A helical surface that mixes greasy side chains with charged ones poses a double problem: a binder has to bury hydrocarbon without leaving polar groups stranded. Here that surface belonged to an RNA polymerase sigma-70 domain-containing protein from Bacillota, and the binder was an 88-residue miniprotein.

Target: MAGFLSSLAFFIKQLSLLVSYVKNNAFPQPLSPSEEKYYLQRMAEGDLEARNLLIEHNLRLVAHIVKKFENTGEDQEDLISTGTIGLIKAIESFSEGKGTKLATYAARCIENEIFMSLDMHECNRMM

Starting binder: QPFSPFSPPFSLLFSLLSSLSPSDRKKFSRIGKKLANGDFDDDDDFDEAISFLSSAYARARRSGSLSRAADAVFRAILRDLRRARRRR

All structures and binding outcomes here were predicted by computer, and none was measured. Substitutions always refer to the binder, and each candidate was built on, and compared with, the best design so far.

## Candidate 1

F6->L/L13->K/L35->I altered a loop and the first two helices of the starting binder, which had no reliable placement on the target. Predicted binding was weaker. The candidate also failed to settle, leaving no contacts to explain the loss.

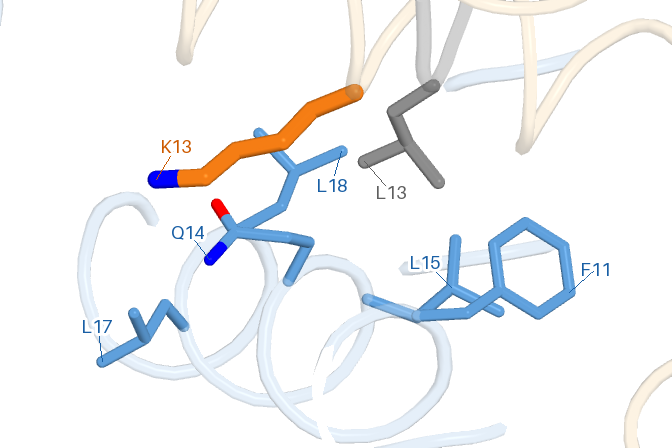
L13->K near target F11, Q14, L15, L17 and L18, with the old side chain gray, the new one orange and target residues blue. Only one of the repeated predictions is pictured each time, with dashes for its possible hydrogen bonds; the description keeps to bonds found in a majority of the models.

## Candidate 2

P2->F/G32->T/A36->R was also made on the unplaced starting binder. It came out far ahead in the prediction and became the best design so far. In the pose that emerged, T32 rested against target I12 and R36 formed a salt bridge with target E77, while F2 found no consistent partner. Helix 2 may have gained an anchor, though no substitution was tested alone.

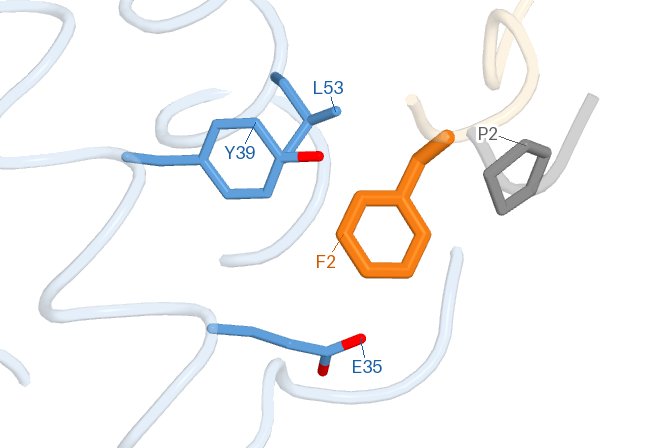
P2->F with target E35, Y39 and L53, the old binder overlaid on the new pose.

## Candidate 3

L13->F enlarged a helix 1 residue that lay against target Q14, L15 and L18, its backbone hydrogen-bonded to Q14. The model predicted weaker binding. The ring kept those neighbors but lost the hydrogen bond, and binder S18 lost its bond to target R51. The extra bulk probably displaced the helix.

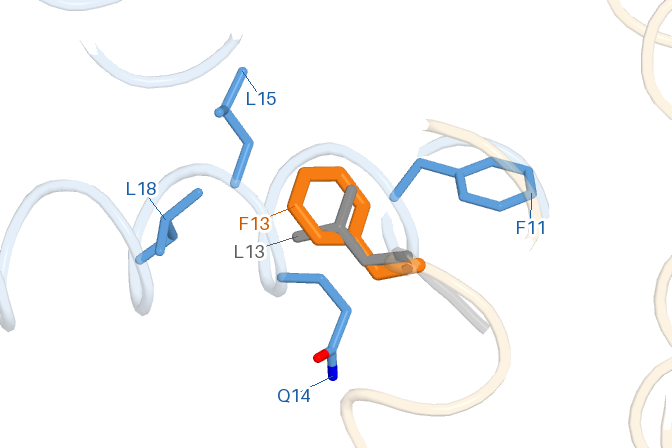
L13->F among target F11, Q14, L15 and L18.

## Candidate 4

In Q1->E/F10->Y/F40->M, Q1 had grazed target Y38, F10 had covered target L17 and L18, and F40 had met target F4. This candidate fell far behind in the prediction. Y10 lay against target Q14 instead, and neither E1 nor M40 held a contact. Giving up two hydrophobic patches was a plausible cause.

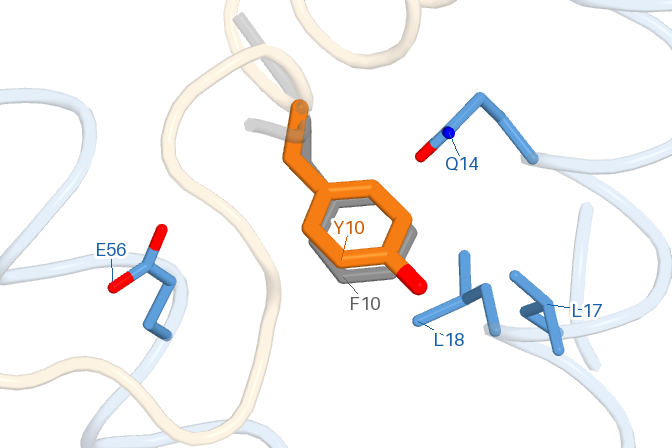
F10->Y with target Q14, L17, L18 and E56.

## Candidate 5

F6->Y/F14->L/F74->A replaced three phenylalanines. F6 had only skimmed target P28, F14 had nestled among target N52, I55, E56, T84 and I88, and F74 had leaned on target F11. Predicted binding was much weaker, and the binder no longer had a dependable pose. Shrinking two interface side chains at once may have removed too much support.

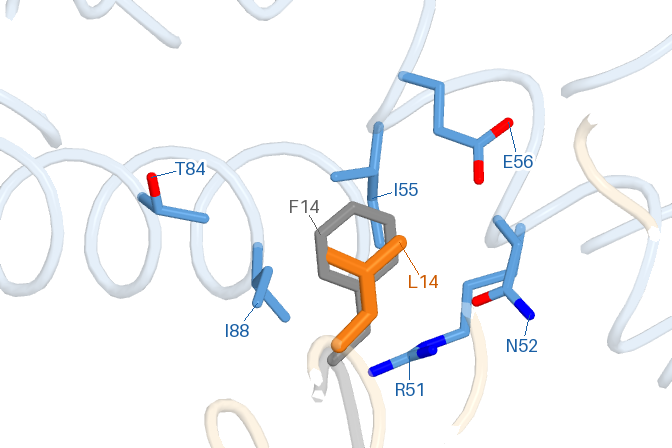
F14->L among target R51, N52, I55, E56, T84 and I88.

## Candidate 6

F10->R put a charge on the loop residue covering target L17 and L18. It came out behind in the prediction. The arginine reached target Y21 but left both leucines, and the backbones of binder P9 and L13 lost their hydrogen bonds to target Q14. As with tyrosine, a more polar side chain seemed a poor match for this patch.

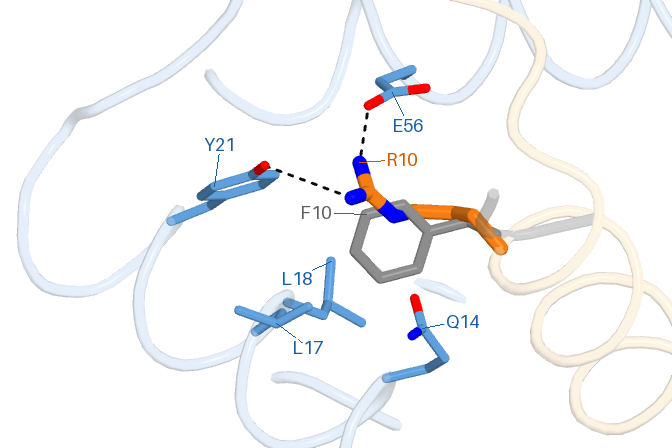
F10->R with target Q14, L17, L18, Y21 and E56.

## Candidate 7

P5->G/F14->L/F40->L changed a proline that brushed target H57, the ring between target I55 and I88, and the ring on target F4. A large drop in predicted binding followed. L14 kept target N52, I55 and I88 but missed E56 and T84, L40 only grazed target L8, and G5 had no stable partner. Leucine probably underfilled both aromatic sites, although their shares could not be separated.

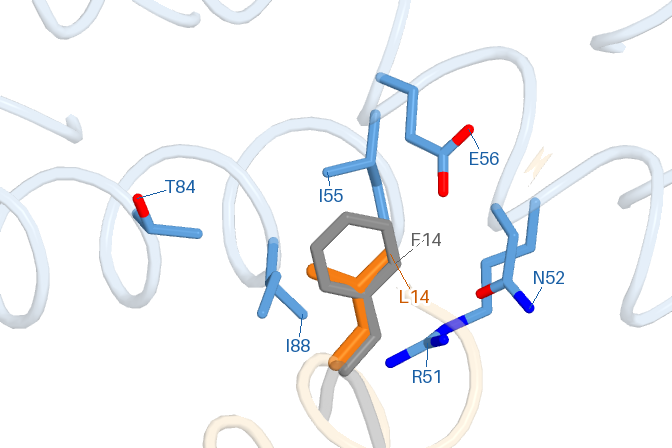
F14->L with target R51, N52, I55, E56, T84 and I88.

## Candidate 8

Q1->M/F2->R/F40->V replaced a residue skimming target Y38, one with no regular partner, and the ring on target F4. Binding was predicted to be weaker. R2 gained a salt bridge to target E56 and V40 touched target F4 and L5, but binder helix 4 lost contacts with target F4 and L8. That loosening may have outweighed the gains.

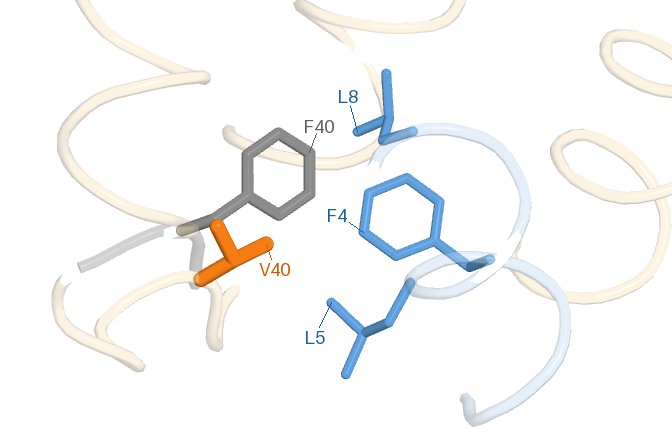
F40->V beside target F4, L5 and L8.

## Candidate 9

In S18->A/K26->R/F74->T, S18 had hydrogen-bonded to target R51 and touched I88, K26 had been unengaged, and F74 had rested on target F11. The prediction put this candidate behind. A18 and T74 were left with marginal contacts, and R26 found none. New hydrogen bonds from binder S11 and S15 apparently did not compensate.

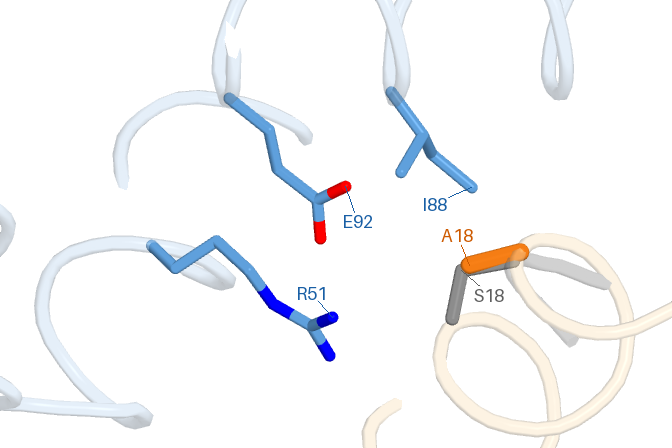
S18->A near target R51, I88 and E92.

## Candidate 10

P22->R changed a helix 2 proline that had no lasting target contact. Predicted binding was stronger, and this became the best design so far. R22 lay against target M116, while binder F40 gained target L8 and binder L53 gained target F11. The long side chain probably extended the interface, and removing proline may also have let the helix adjust.

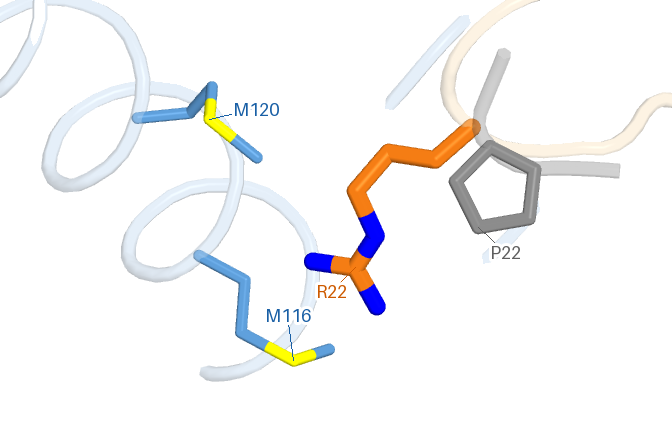
P22->R near target M116 and M120.

## Candidate 11

L35->V/V73->Q/I77->T concerned the target's first helix, where L35 had touched L8 and I12, V73 had brushed F10, and I77 had met S7 and F11. The candidate came out ahead in the prediction, and all three substitutions were carried forward. V35 kept its partners, T77 added target L8, and Q73 lay along target F10 and F11 while hydrogen-bonding to the backbone of S7. The set seemed to fit this helix more closely, though no one substitution could be credited.

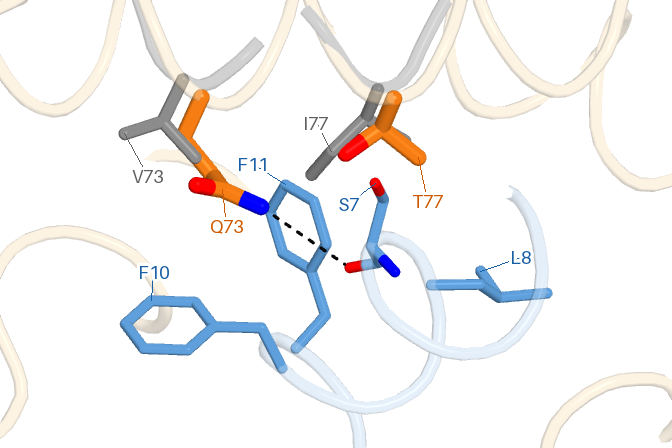
I77->T and V73->Q against target S7, L8, F10 and F11.

## Candidate 12

S65->Q lengthened a loop residue at the fringe of target L48 and E92. Predicted binding was essentially unchanged, so the serine stayed. Q65 met target L48 and hydrogen-bonded to R51, but an exposed bond like this may gain little over water.

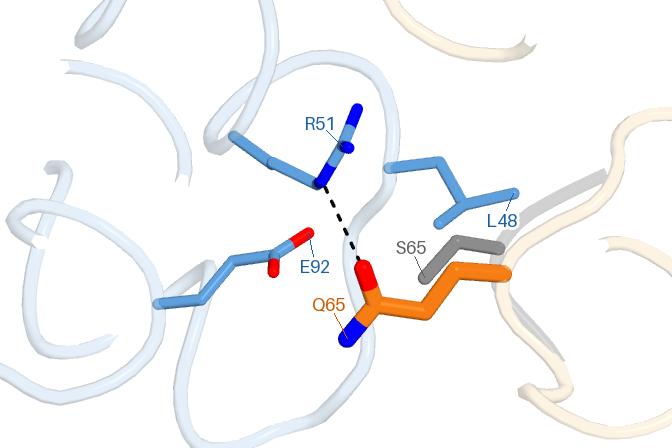
S65->Q near target L48, R51 and E92.

## Candidate 13

L13->F/S65->Q/D80->E combined two earlier substitutions with one at D80, which had touched target F4 and hydrogen-bonded to S7. It trailed in the prediction. F13 again lost the backbone bond to target Q14, Q65 met only target L48, and E80 touched target G3 and F4 but dropped the bond to S7. Given candidate 3, F13 was a likely contributor.

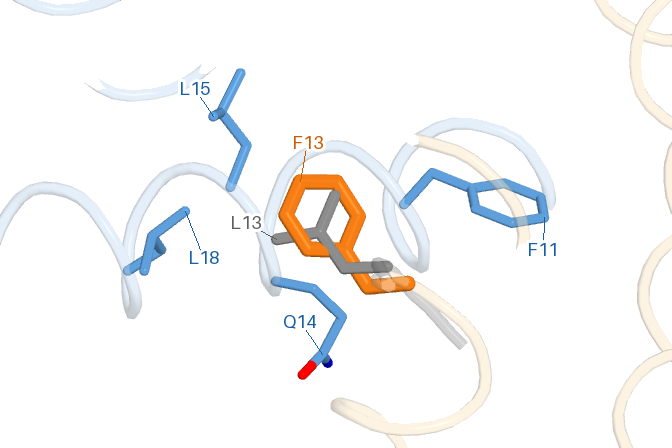
L13->F with target F11, Q14, L15 and L18.

## Candidate 14

In P8->M/F40->Y/S67->A, P8 had lacked a fixed partner, F40 had spanned target F4, L5 and L8, and S67 had grazed target L48. Predicted binding weakened. M8 reached target Y21, P28 and E56, and A67 changed little, but Y40 kept only target F4 and binder V35 lost target L8. Poorer coverage of those leucines may have been the cost.

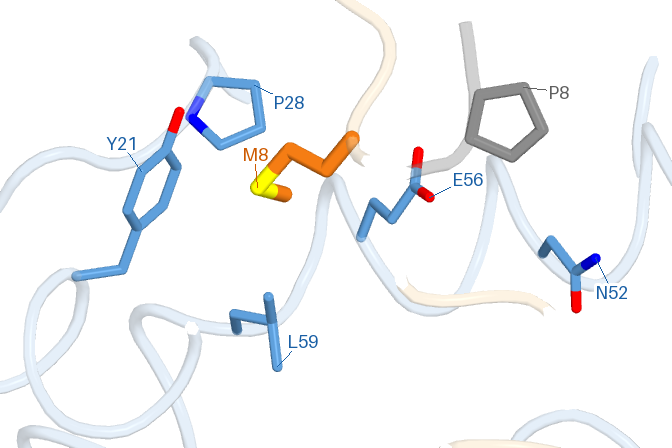
P8->M among target Y21, P28, N52, E56 and L59.

## Candidate 15

P9->L/K33->I/T77->E replaced a proline skirting target Q14 and E56, a lysine salt-bridged to target D75 and D78, and a threonine against target S7, L8 and F11. This one finished far behind in the prediction. L9 made a backbone bond to target Q14, but I33 lost the salt bridges. E77 bonded to target S7 and left L8, while binder D80 lost target F4 and S7. Removing a paired charge and placing another beside hydrophobic residues could both have hurt.

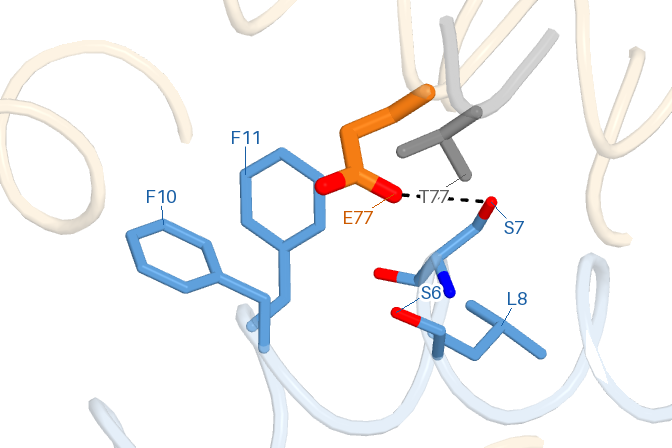
T77->E beside target S6, S7, L8, F10 and F11.

## Candidate 16

In R25->Q/S65->K/S67->D, R25 had lain on target I85 and paired with E113, close to the like charge of K89, and both serines had skimmed target L48. The prediction was about level, and nothing was kept. Q25 retained only target I85, K65 paired with target E92, and D67 stayed marginal. The lost salt bridge may have been offset by the new one or by reduced repulsion.

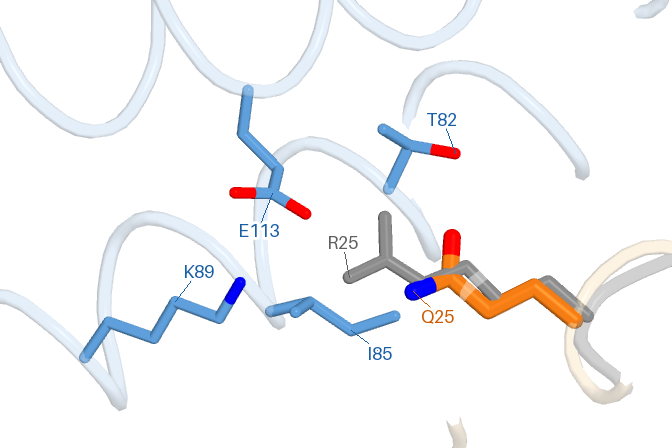
R25->Q with target T82, I85, K89 and E113.

## Candidate 17

L16->K changed a helix 1 leucine that rested on target F11. Predicted binding was far weaker, and no trustworthy pose remained. Binder L12, L53 and F74 had also surrounded that ring, so the lysine probably brought a charge into a hydrophobic cluster.

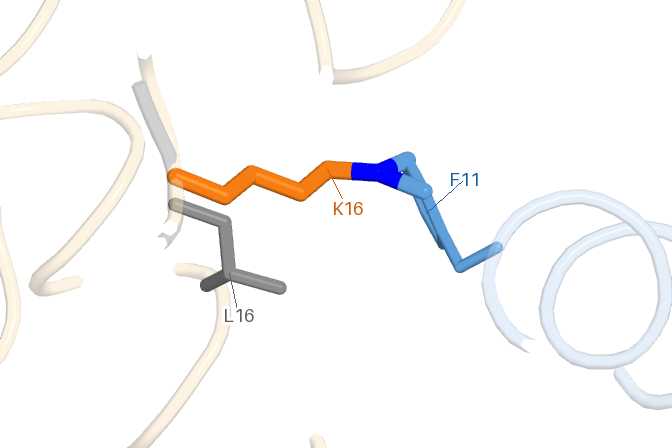
L16->K beside target F11.

## Candidate 18

L13->Y/F14->V/S65->Y altered the leucine on target Q14, L15 and L18, the ring between target I55 and I88, and the serine near target L48. It came out well behind in the prediction, by a large margin. Y13 bonded to target S81 but lost Q14, V14 kept only target I55 and I88, and Y65 met target L48 and R51. Both helix 1 changes echoed earlier losses, suggesting too much bulk at 13 and too little at 14.

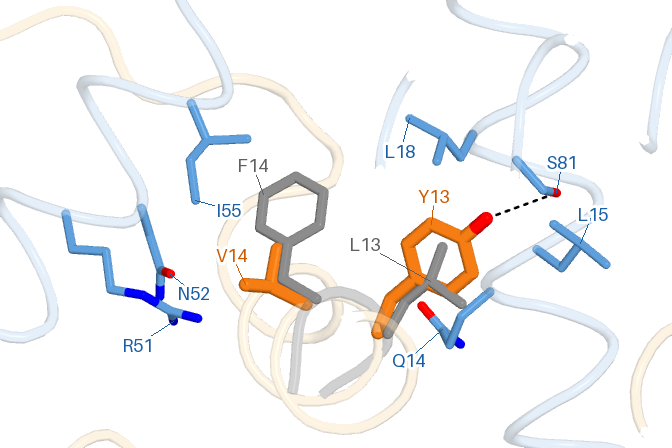
F14->V and L13->Y with target Q14, L15, L18, R51, N52, I55 and S81.

## Candidate 19

In S11->L/S29->A/K33->R, the serines had hydrogen-bonded to target N52 and D78, respectively, and K33 had paired with target D75 and D78. The result was weaker predicted binding. L11 touched target N52 without bonding, A29 only brushed target D78, and R33 held no contact despite keeping the charge. These lost polar interactions were the likely cause.

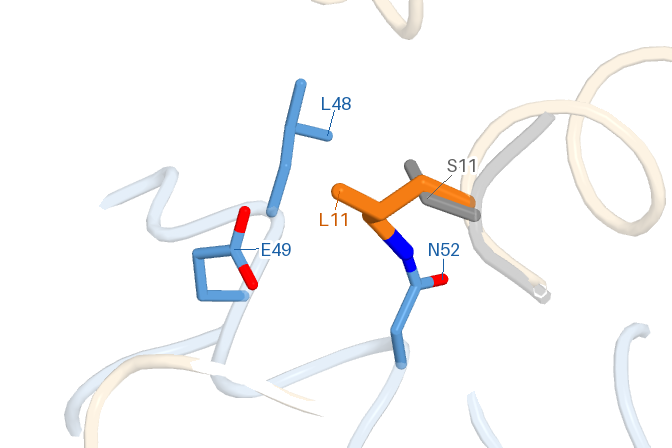
S11->L near target L48, E49 and N52.

## What this target wants

The best design overall was candidate 11, which carried P2->F/P22->R/G32->T/L35->V/A36->R/V73->Q/I77->T. It had a confidently modelled interface and far stronger predicted binding than the start.

Final binder: QFFSPFSPPFSLLFSLLSSLSRSDRKKFSRITKKVRNGDFDDDDDFDEAISFLSSAYARARRSGSLSRAADAQFRATLRDLRRARRRR

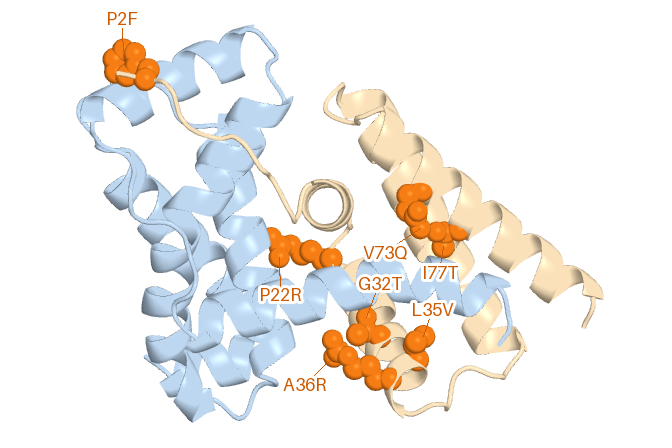
The final complex, with the target pale blue, the binder pale orange and side chains that differ from the start as orange spheres.

The predictions favored a snug hydrophobic wrap around the target's first helix: binder F40 over target F4, L5 and L8, binder L16 and F74 on target F11, L13 against target L15 and L18, and F10 over target L17 and L18. Compact V35 and T32 suited target I12, while uncharged Q73 and T77 suited the stretch from target S7 to F11. Binder F14 filled the site between target I55 and I88, and every candidate that shrank it fell far behind, always alongside other substitutions.

Around that core, the favored design paired binder R36 with target E77, K33 with target D75 and D78, and R22 with target E113, its chain lying along M116. Binder S11, S18, S29 and D80 supplied short-reach hydrogen bonds to target N52, R51, D78 and S7, respectively.

The clearest things to avoid were a positive charge at binder position 10 or 16 and an aromatic ring at 13. Replacing F40, F74 or K33 also accompanied weaker predicted binding, though never as a lone change, and added contacts at position 65 brought no predicted gain.